Engineer: The target is a bacterial NAD(P)H-dependent oxidoreductase: MKILAFGASTSSTSINRRFAVYAANQVAGAEVTDLDLRDFDLPIYSADLEAEQGAPADAQRFLDLIQSHDGLVISMAEHNGSYSAAFKNLYDWTSRIEKNVWCGKPMLLLSTSPGGRGGESVMETAKATFPRMGADLKATFSLPNFAESFDDSEGIGDAELNALFVKALGAFSD

The starting design is a 79-residue minibinder: HNKTGGPPTPKQERKIQRFLKQLAKIFSEAKSLEQYQSIAKNILHQSKQRQDIVLTRRLIALIAEWDPILRAREEAARQ

In silico complex, binder last:
């Protein structure tokens, strides 16, 4: 199973990138593409810019990456109760090429944060809207208190929380 | 992780037992044989990737217990 994995942010130390890549690698037999959203260079979306120039090449490149994978593992960063600006801009530009941004792909939708909400607000927004944009949303999982909850070698430390995560992975890779 | 396969500490043992209890509940509630098999495959992959020998042995034993139960449930549902 070829999995495209990314954190929906552009921080160089992104906890959401770490969590997304970790989760994808827990799928047995997975071939994981660790995508860094910093590799996309897009102007801020505007209707005027679209009319003058069309969609940037990097928006098409993002869509092509989605189309070329069997499944998606995305961990949503939450900035001010919503998407990160970098992710939202990439998503908005891509939607101008293809409304079904997620190309009907199976999706494991994640979120994590340093705090106790675990990206609750951005998860709610993505969960409500991504299916209309072509996601086959198989499972969701939020990981609160990332620094205390997660270790790169141990994974999710809490047994009950890890069991819920494993259940979400099963629903995705089913 | 118990990479040596030696006896777990009391703390490690409690953590293992809590996880196995939650997994047994997940297995009993699986909607299909396919869902169970996907979960079991991923759990074994995860524990082997971490080189957790004790947990891997315990997971194999749990799967050996539940595999015939869930296969029988699937067969009964076809009648």
């Amino acid at each position: 199973m070829k999995i495209l994995a990314f954190g929906a942010s552009t921080s160089s130390t992104s906890i959401n990138r770490r969590f997304a890549v970790y989760a994808a690698n827990q799928v047995a037999g997975a071939e994981v593409t660790d995508l860094d959203l910093r590799d996309f260079d897009l102007p801020i979306y505007s209707a005027d810019l679209e009319a003058e120039q069309g969609a940037p090449a990097d928006a098409q490149r993002f869509l092509d990456l989605i189309q070329s994978h069997d499944g998606l593992v995305i961990s949503m960063a939450e900035h001010n109760g919503s998407y990160s600006a970098a992710f939202k801009n990439l998503y908005d530009w891509t939607s101008r090429i293809e409304k079904n941004v997620w190309c009907g792909k199976p999706m494991l939708l994640l979120s994590t944060s340093p705090g106790g909400r675990g990206g609750e607000s951005v998860m709610e927004t993505a969960k409500a809207t991504f299916p209309r944009m072509g996601a086959d949303l198989k499972a969701t999982f939020s990981l609160p208190n990332f620094a205390e909850s997660f270790d790169d070698s141990e994974g999710i430390g809490d047994a009950e929380l890890n069991a819920l995560f494993v259940k979400a992975l099963g629903a995705f890779s089913d | 992780h118990n990479k040596t396969g030696g006896p777990p500490t009391p703390k490690q043992e409690r953590k293992i037992q809590r996880f196995l209890k939650q997994l047994a509940k997940i297995f009993s509630e699986a909607k299909s044989l396919e869902q169970y098999q996907s979960i079991a495959k991923n759990i074994l992959h995860q524990s082997k990737q971490r080189q957790d020998i004790v947990l891997t042995r315990r997971l194999i034993a749990l799967i050996a217990e539940w595999d015939p139960i869930l296969r029988a449930r699937e067969e009964a549902a076809r009648q």

Where do they meet?

Analyst: Every structure and every effect on binding here comes from computation, with no experiment behind it. The site covers two helical stretches of the target, around Y22 to Q26 and A159 to S173, and the adjoining loops. The binder's first helix lays F19, Q22 and I26 against target A163 and its neighbours. Its second helix supplies hydrogen bonds from S38, N42, H45, Q46, Q49 and R50, several of them to the target's backbone.

Engineer: Call the best design so far the parent. What does the first trial, Q35E, do?

Analyst: Binder Q35, on the second helix, only grazes target D174. The variant scores above the start and becomes the parent. E35 makes light contact with target K167 and D174, so attraction to the lysine may account for the gain.

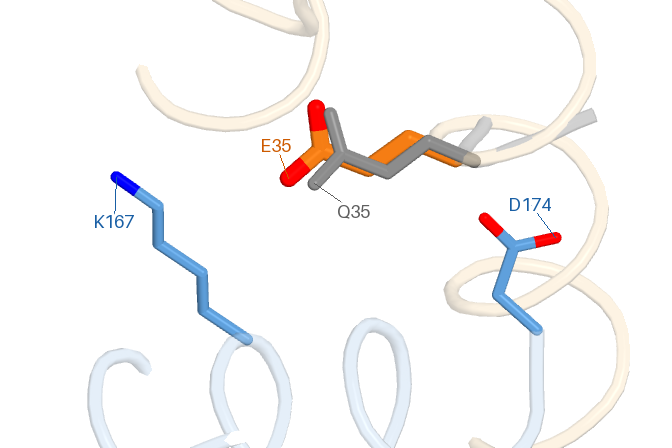
Q35E beside target K167 and D174, with the old side chain gray, the new one orange and target residues blue. Only one of the repeated predictions is pictured each time, with dashes for its possible hydrogen bonds; the text follows the consensus of the predictions, so the two can differ.

Engineer: And E34Y, one position earlier?

Analyst: Binder E34 holds its negative charge near that of target D174. Tyrosine scores below the parent and is dropped. Y34 removes the like charge and only brushes D174, which leaves the decline unexplained by the contacts.

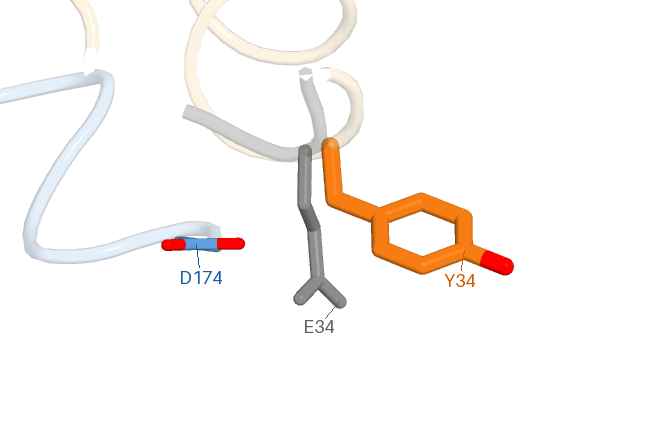
E34Y with target D174.

Engineer: What happens with S38E?

Analyst: Binder S38, on the second helix, rests against target G170 and D174, hydrogen bonding to their backbones and to S173. This substitution scores far below the parent, so serine stays. No reliable bound arrangement emerges. A likely cause is the negative charge brought close to target D174 and the nearby backbone carbonyls.

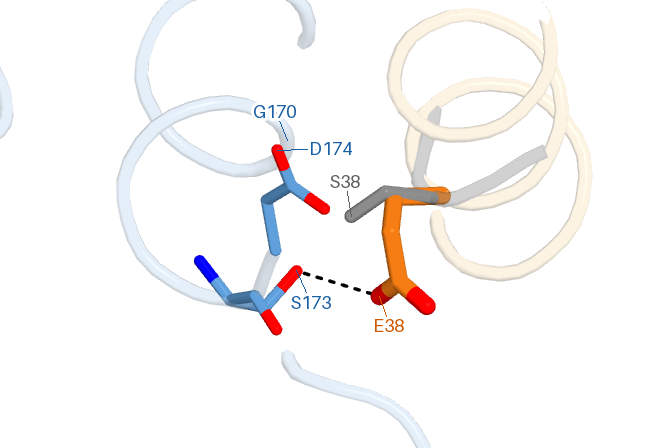
S38E with target G170, S173 and D174.

Engineer: How does K41G fare?

Analyst: Binder K41 lies against A28 in a target loop. With glycine the design scores far below the parent and is set aside. The binder can no longer be placed with confidence. Glycine has no side chain to offer A28, and its flexibility may also loosen the second helix.

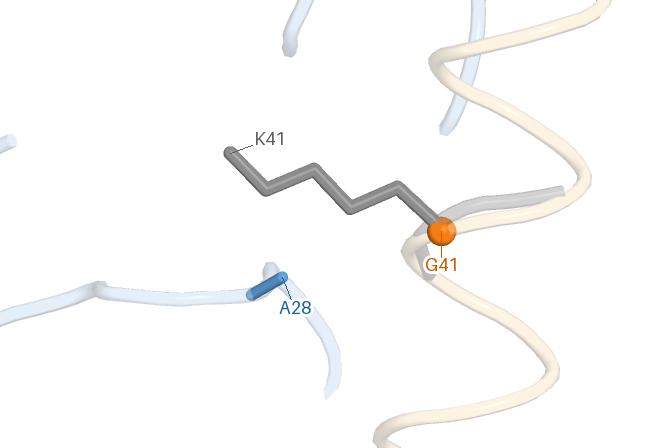
K41G with target A28.

Engineer: What about R50M, further along that helix?

Analyst: Binder R50 hydrogen bonds to target Y22 and the backbone of E154. Methionine scores about level with the parent, which keeps its arginine. M50 packs against E154 without either bond, suggesting that these bonds add little or that the packing makes up for them.

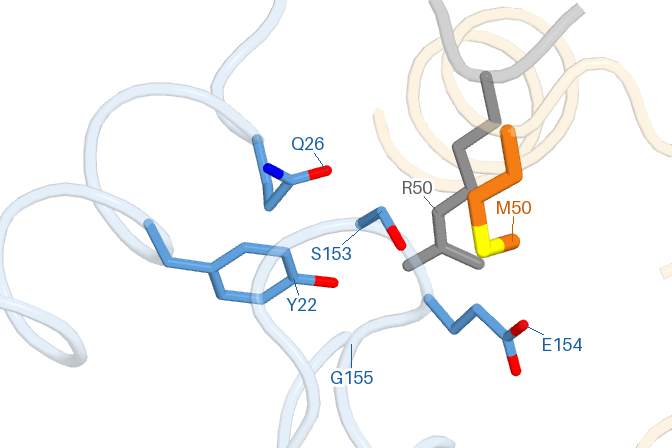
R50M with target Y22, Q26, S153, E154 and G155.

Engineer: What does N42Y do?

Analyst: Binder N42 spans both parts of the site, hydrogen bonding to target S173 and the backbone of A28 while touching L169. The variant scores far below the parent and is not kept. Its placement on the target is uncertain. An aromatic ring is probably too large here and unable to reproduce the amide's bonds.

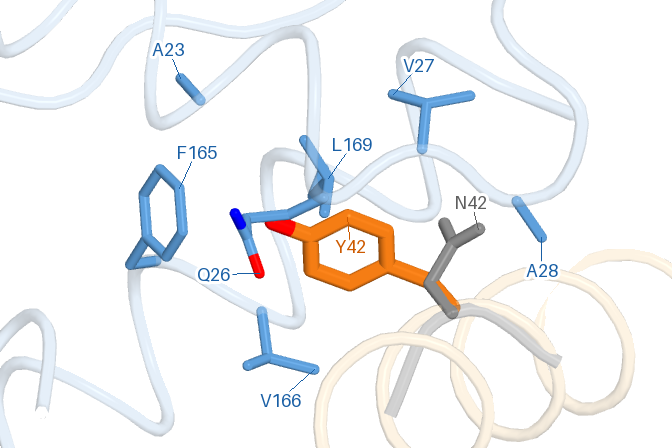
N42Y laid onto the parent's pose, among target residues including V27, A28, V166 and L169.

Engineer: And N42E at the same position?

Analyst: It replaces the same link between target A28 and S173. Glutamate also scores far below the parent, so N42 remains. Again there is no dependable pose. Asparagine can both donate and accept hydrogen bonds, whereas charged glutamate only accepts, and the two trials together suggest a need for a compact, neutral amide.

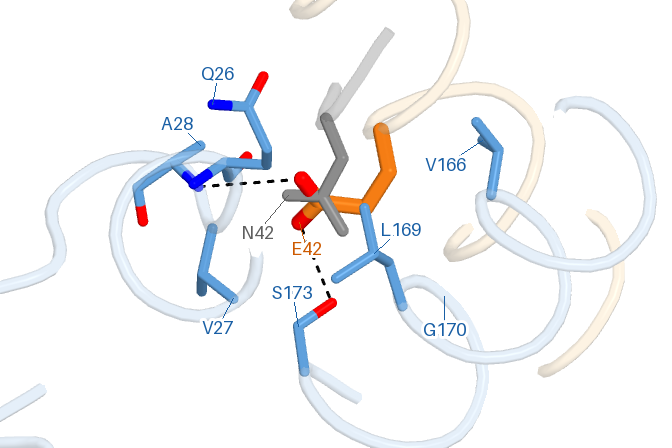
N42E with target residues including A28, L169, G170 and S173.

Engineer: How does I43A compare?

Analyst: Binder I43, on the second helix, packs against target V166. Alanine scores above the parent and is carried forward. A43 hardly reaches V166. Elsewhere, binder R18 gains a salt bridge to target D158, while binder S38 loses its bond to the backbone of target D174. The smaller side chain may let the helices settle more favorably on the site.

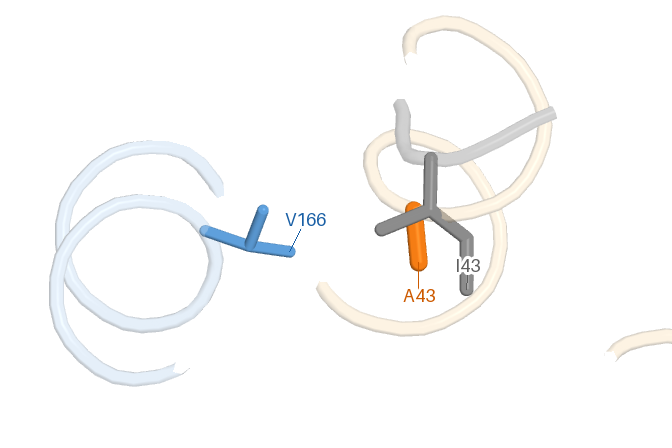
I43A with target V166.

Engineer: What about F19I, on the first helix?

Analyst: Binder F19 sits against target N162 and A163. The substitution scores far below the parent and is discarded. The prediction settles on no clear complex. Isoleucine is also hydrophobic, but its shorter, branched shape presumably cannot cover this surface as the flat ring does.

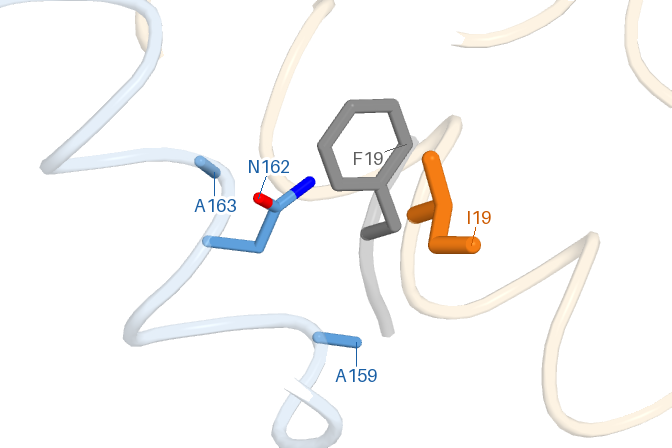
F19I with target A159, N162 and A163.

Engineer: Back at position 38, what does S38Q do?

Analyst: In this parent, binder S38 bonds to target S173 and the G170 backbone, and touches G170 and D174. The two designs score about the same, and serine is retained. Q38 keeps a bond to S173 and lies against G170, S173 and D174. Binder N42 gains a bond to the backbone of target L169, but binder E34 presses near the like charge of D174, and binder H1 and R18 lose their bonds to target E154 and D158. Since glutamine is about as large as glutamate, charge is the likelier problem in S38E.

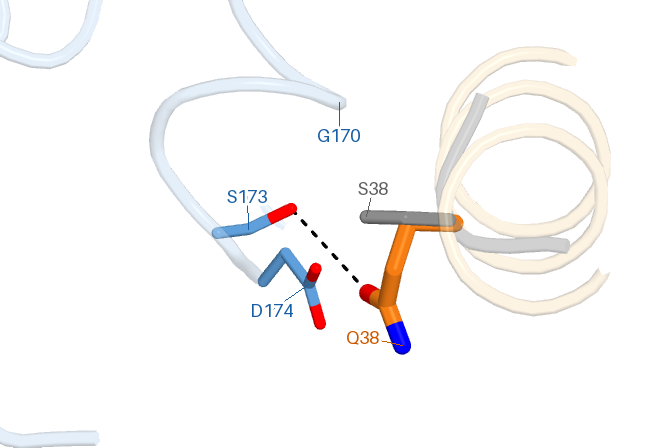
S38Q with target G170, S173 and D174.

Engineer: What comes of H45T?

Analyst: Binder H45, on the second helix, bonds to the backbone of target N25 and leans on Q26 and A28. Threonine scores far below the parent, so histidine stays. T45 keeps only a faint contact with A28. Binder N42 also loses its bond to the A28 backbone, and binder R18 its salt bridge to target D158. Threonine seems too short for this spot, with effects that spread along the interface.

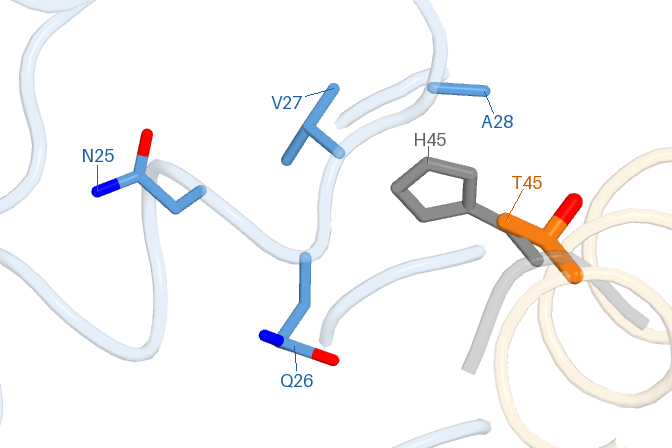
H45T with target N25, Q26, V27 and A28.

Engineer: And H1S, at the binder's N terminus?

Analyst: Binder H1, in a loop, touches target E154 and hydrogen bonds to it. This variant scores above the parent and takes its place. S1 bonds to E154 through both its backbone and its side chain. Binder Q46 also picks up a bond to target Y22, and binder R50 packs against E154. A small hydroxyl side chain may let the chain end approach the carboxylate more closely.

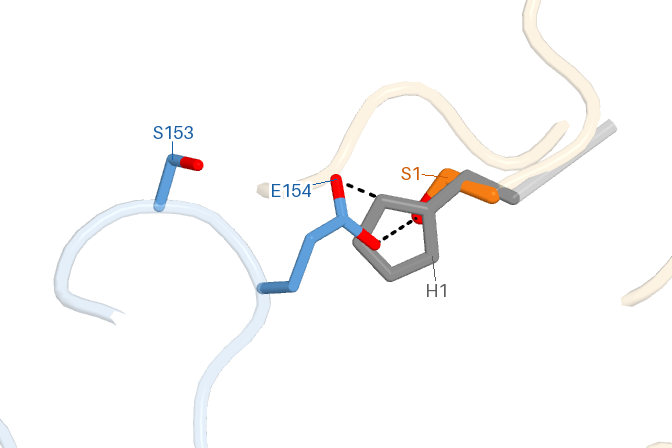
H1S with target S153 and E154.

Engineer: What does E34S do?

Analyst: Binder E34 now has only a glancing contact with target D174. Serine scores above the parent and is adopted. S34 hydrogen bonds to D174, and binder R18 gains packing against target A159. Tyrosine also removes the charge yet scores below its own parent, so the benefit plausibly comes from a short side chain that puts its hydroxyl where the aspartate can use it.

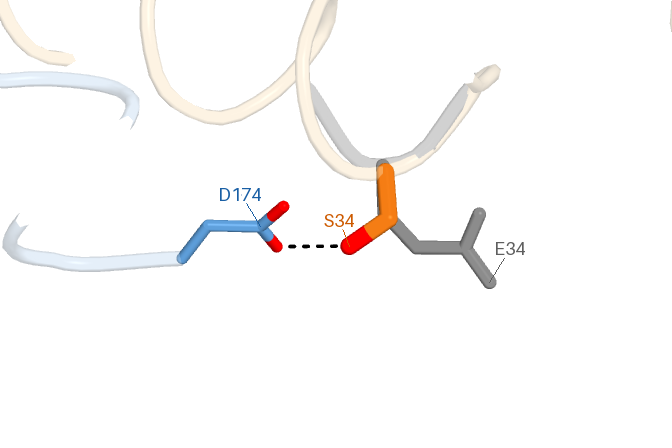
E34S with target D174.

Engineer: How about K3Y?

Analyst: Binder K3, in the N-terminal loop, just skims target E154. The score is essentially unchanged, and the parent stands. Y3 has no lasting contact with the target, and binder R50 loses its bond and packing with E154. As with R50M, this suggests that little depends on the exact contacts of R50.

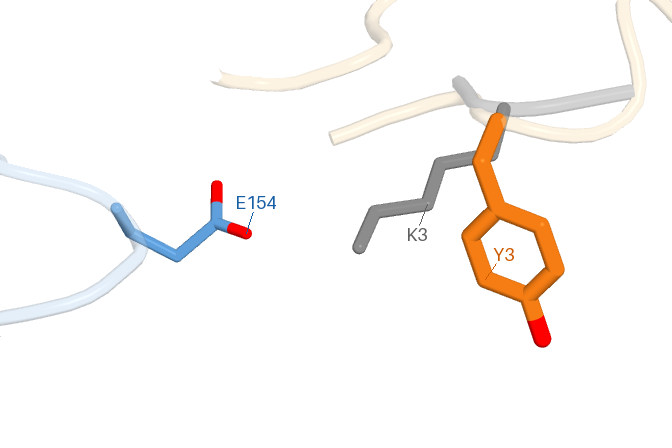
K3Y with target E154.

Engineer: What happens with A43M?

Analyst: Binder A43 is only lightly in touch with target V166. With methionine the design scores far below the parent, so alanine is kept. M43 packs against V166 and binder R50 gains a bond to target Y22. On the first helix, however, binder R18 loses packing with target A159 and E160, and binder I26 with target L164. Bulk here may hold that helix away from the site, which would also explain why alanine outscores isoleucine.

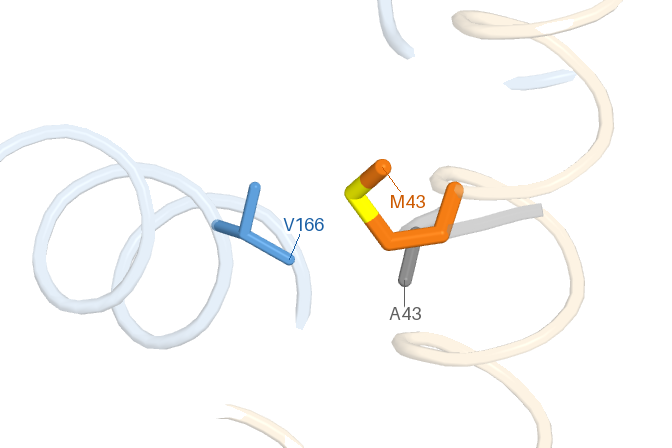
A43M with target V166.

Engineer: And I39K?

Analyst: Binder I39, on the second helix, rests against target K167. Lysine scores far below the parent and is not taken forward. No trustworthy pose is predicted. The substitution probably trades nonpolar packing along K167 for repulsion between two positive charges.

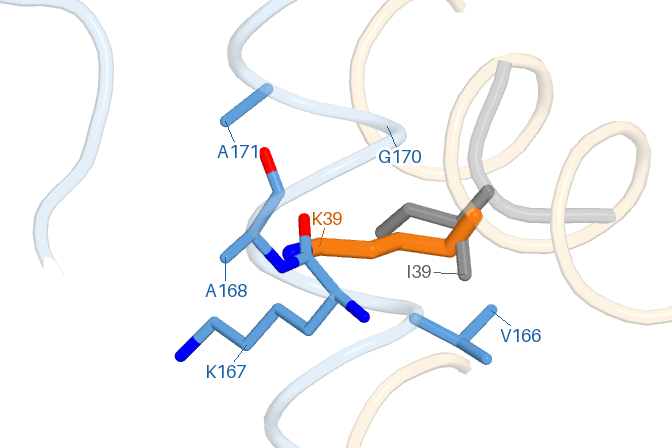
I39K laid onto the parent's pose, with target V166, K167, A168, G170 and A171.

Engineer: Which design ranks highest overall?

Analyst: The one carrying H1S+E34S+Q35E+I43A, which scores far above the start and has a confidently predicted interface. Its sequence is: SNKTGGPPTPKQERKIQRFLKQLAKIFSEAKSLSEYQSIAKNALHQSKQRQDIVLTRRLIALIAEWDPILRAREEAARQ

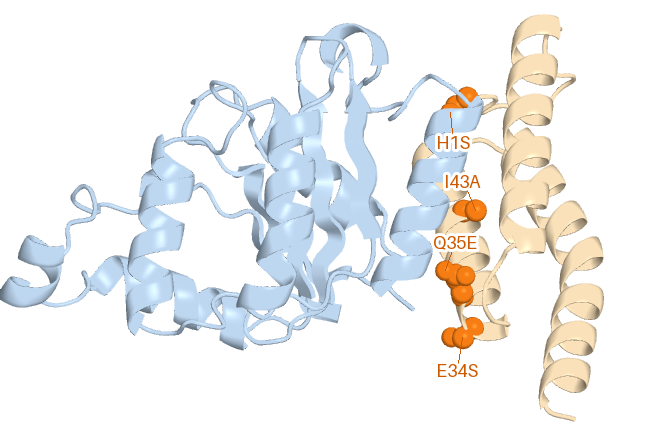
The whole final complex, with the target pale blue, the binder pale orange and the side chains of H1S+E34S+Q35E+I43A as orange spheres.

Engineer: So what does this target want from a binder?

Analyst: The predictions favor a second helix that hydrogen bonds to the target's backbone: asparagine at binder position 42 reaching target A28 and L169, histidine at 45 reaching target N25, and serine at 38 reaching target G170, though neutral glutamine does about as well there. They favor packing around those bonds, with binder F19 on target N162 and A163, binder I39 on target K167, and binder K41 on target A28.

At the edges, they prefer serines at binder positions 1 and 34, facing the target's acidic E154 and D174, and glutamate at 35, near target K167. Binder position 43 does best when small, while 3 and 50 tolerate the substitutions tried.

In the binder, the predictions argue against negative charge at 38 or 42, positive charge at 39, tyrosine at 34 or 42, and bulk at 43. They also disfavor giving up the rings at 19 and 45 for short branched side chains, or putting glycine at 41.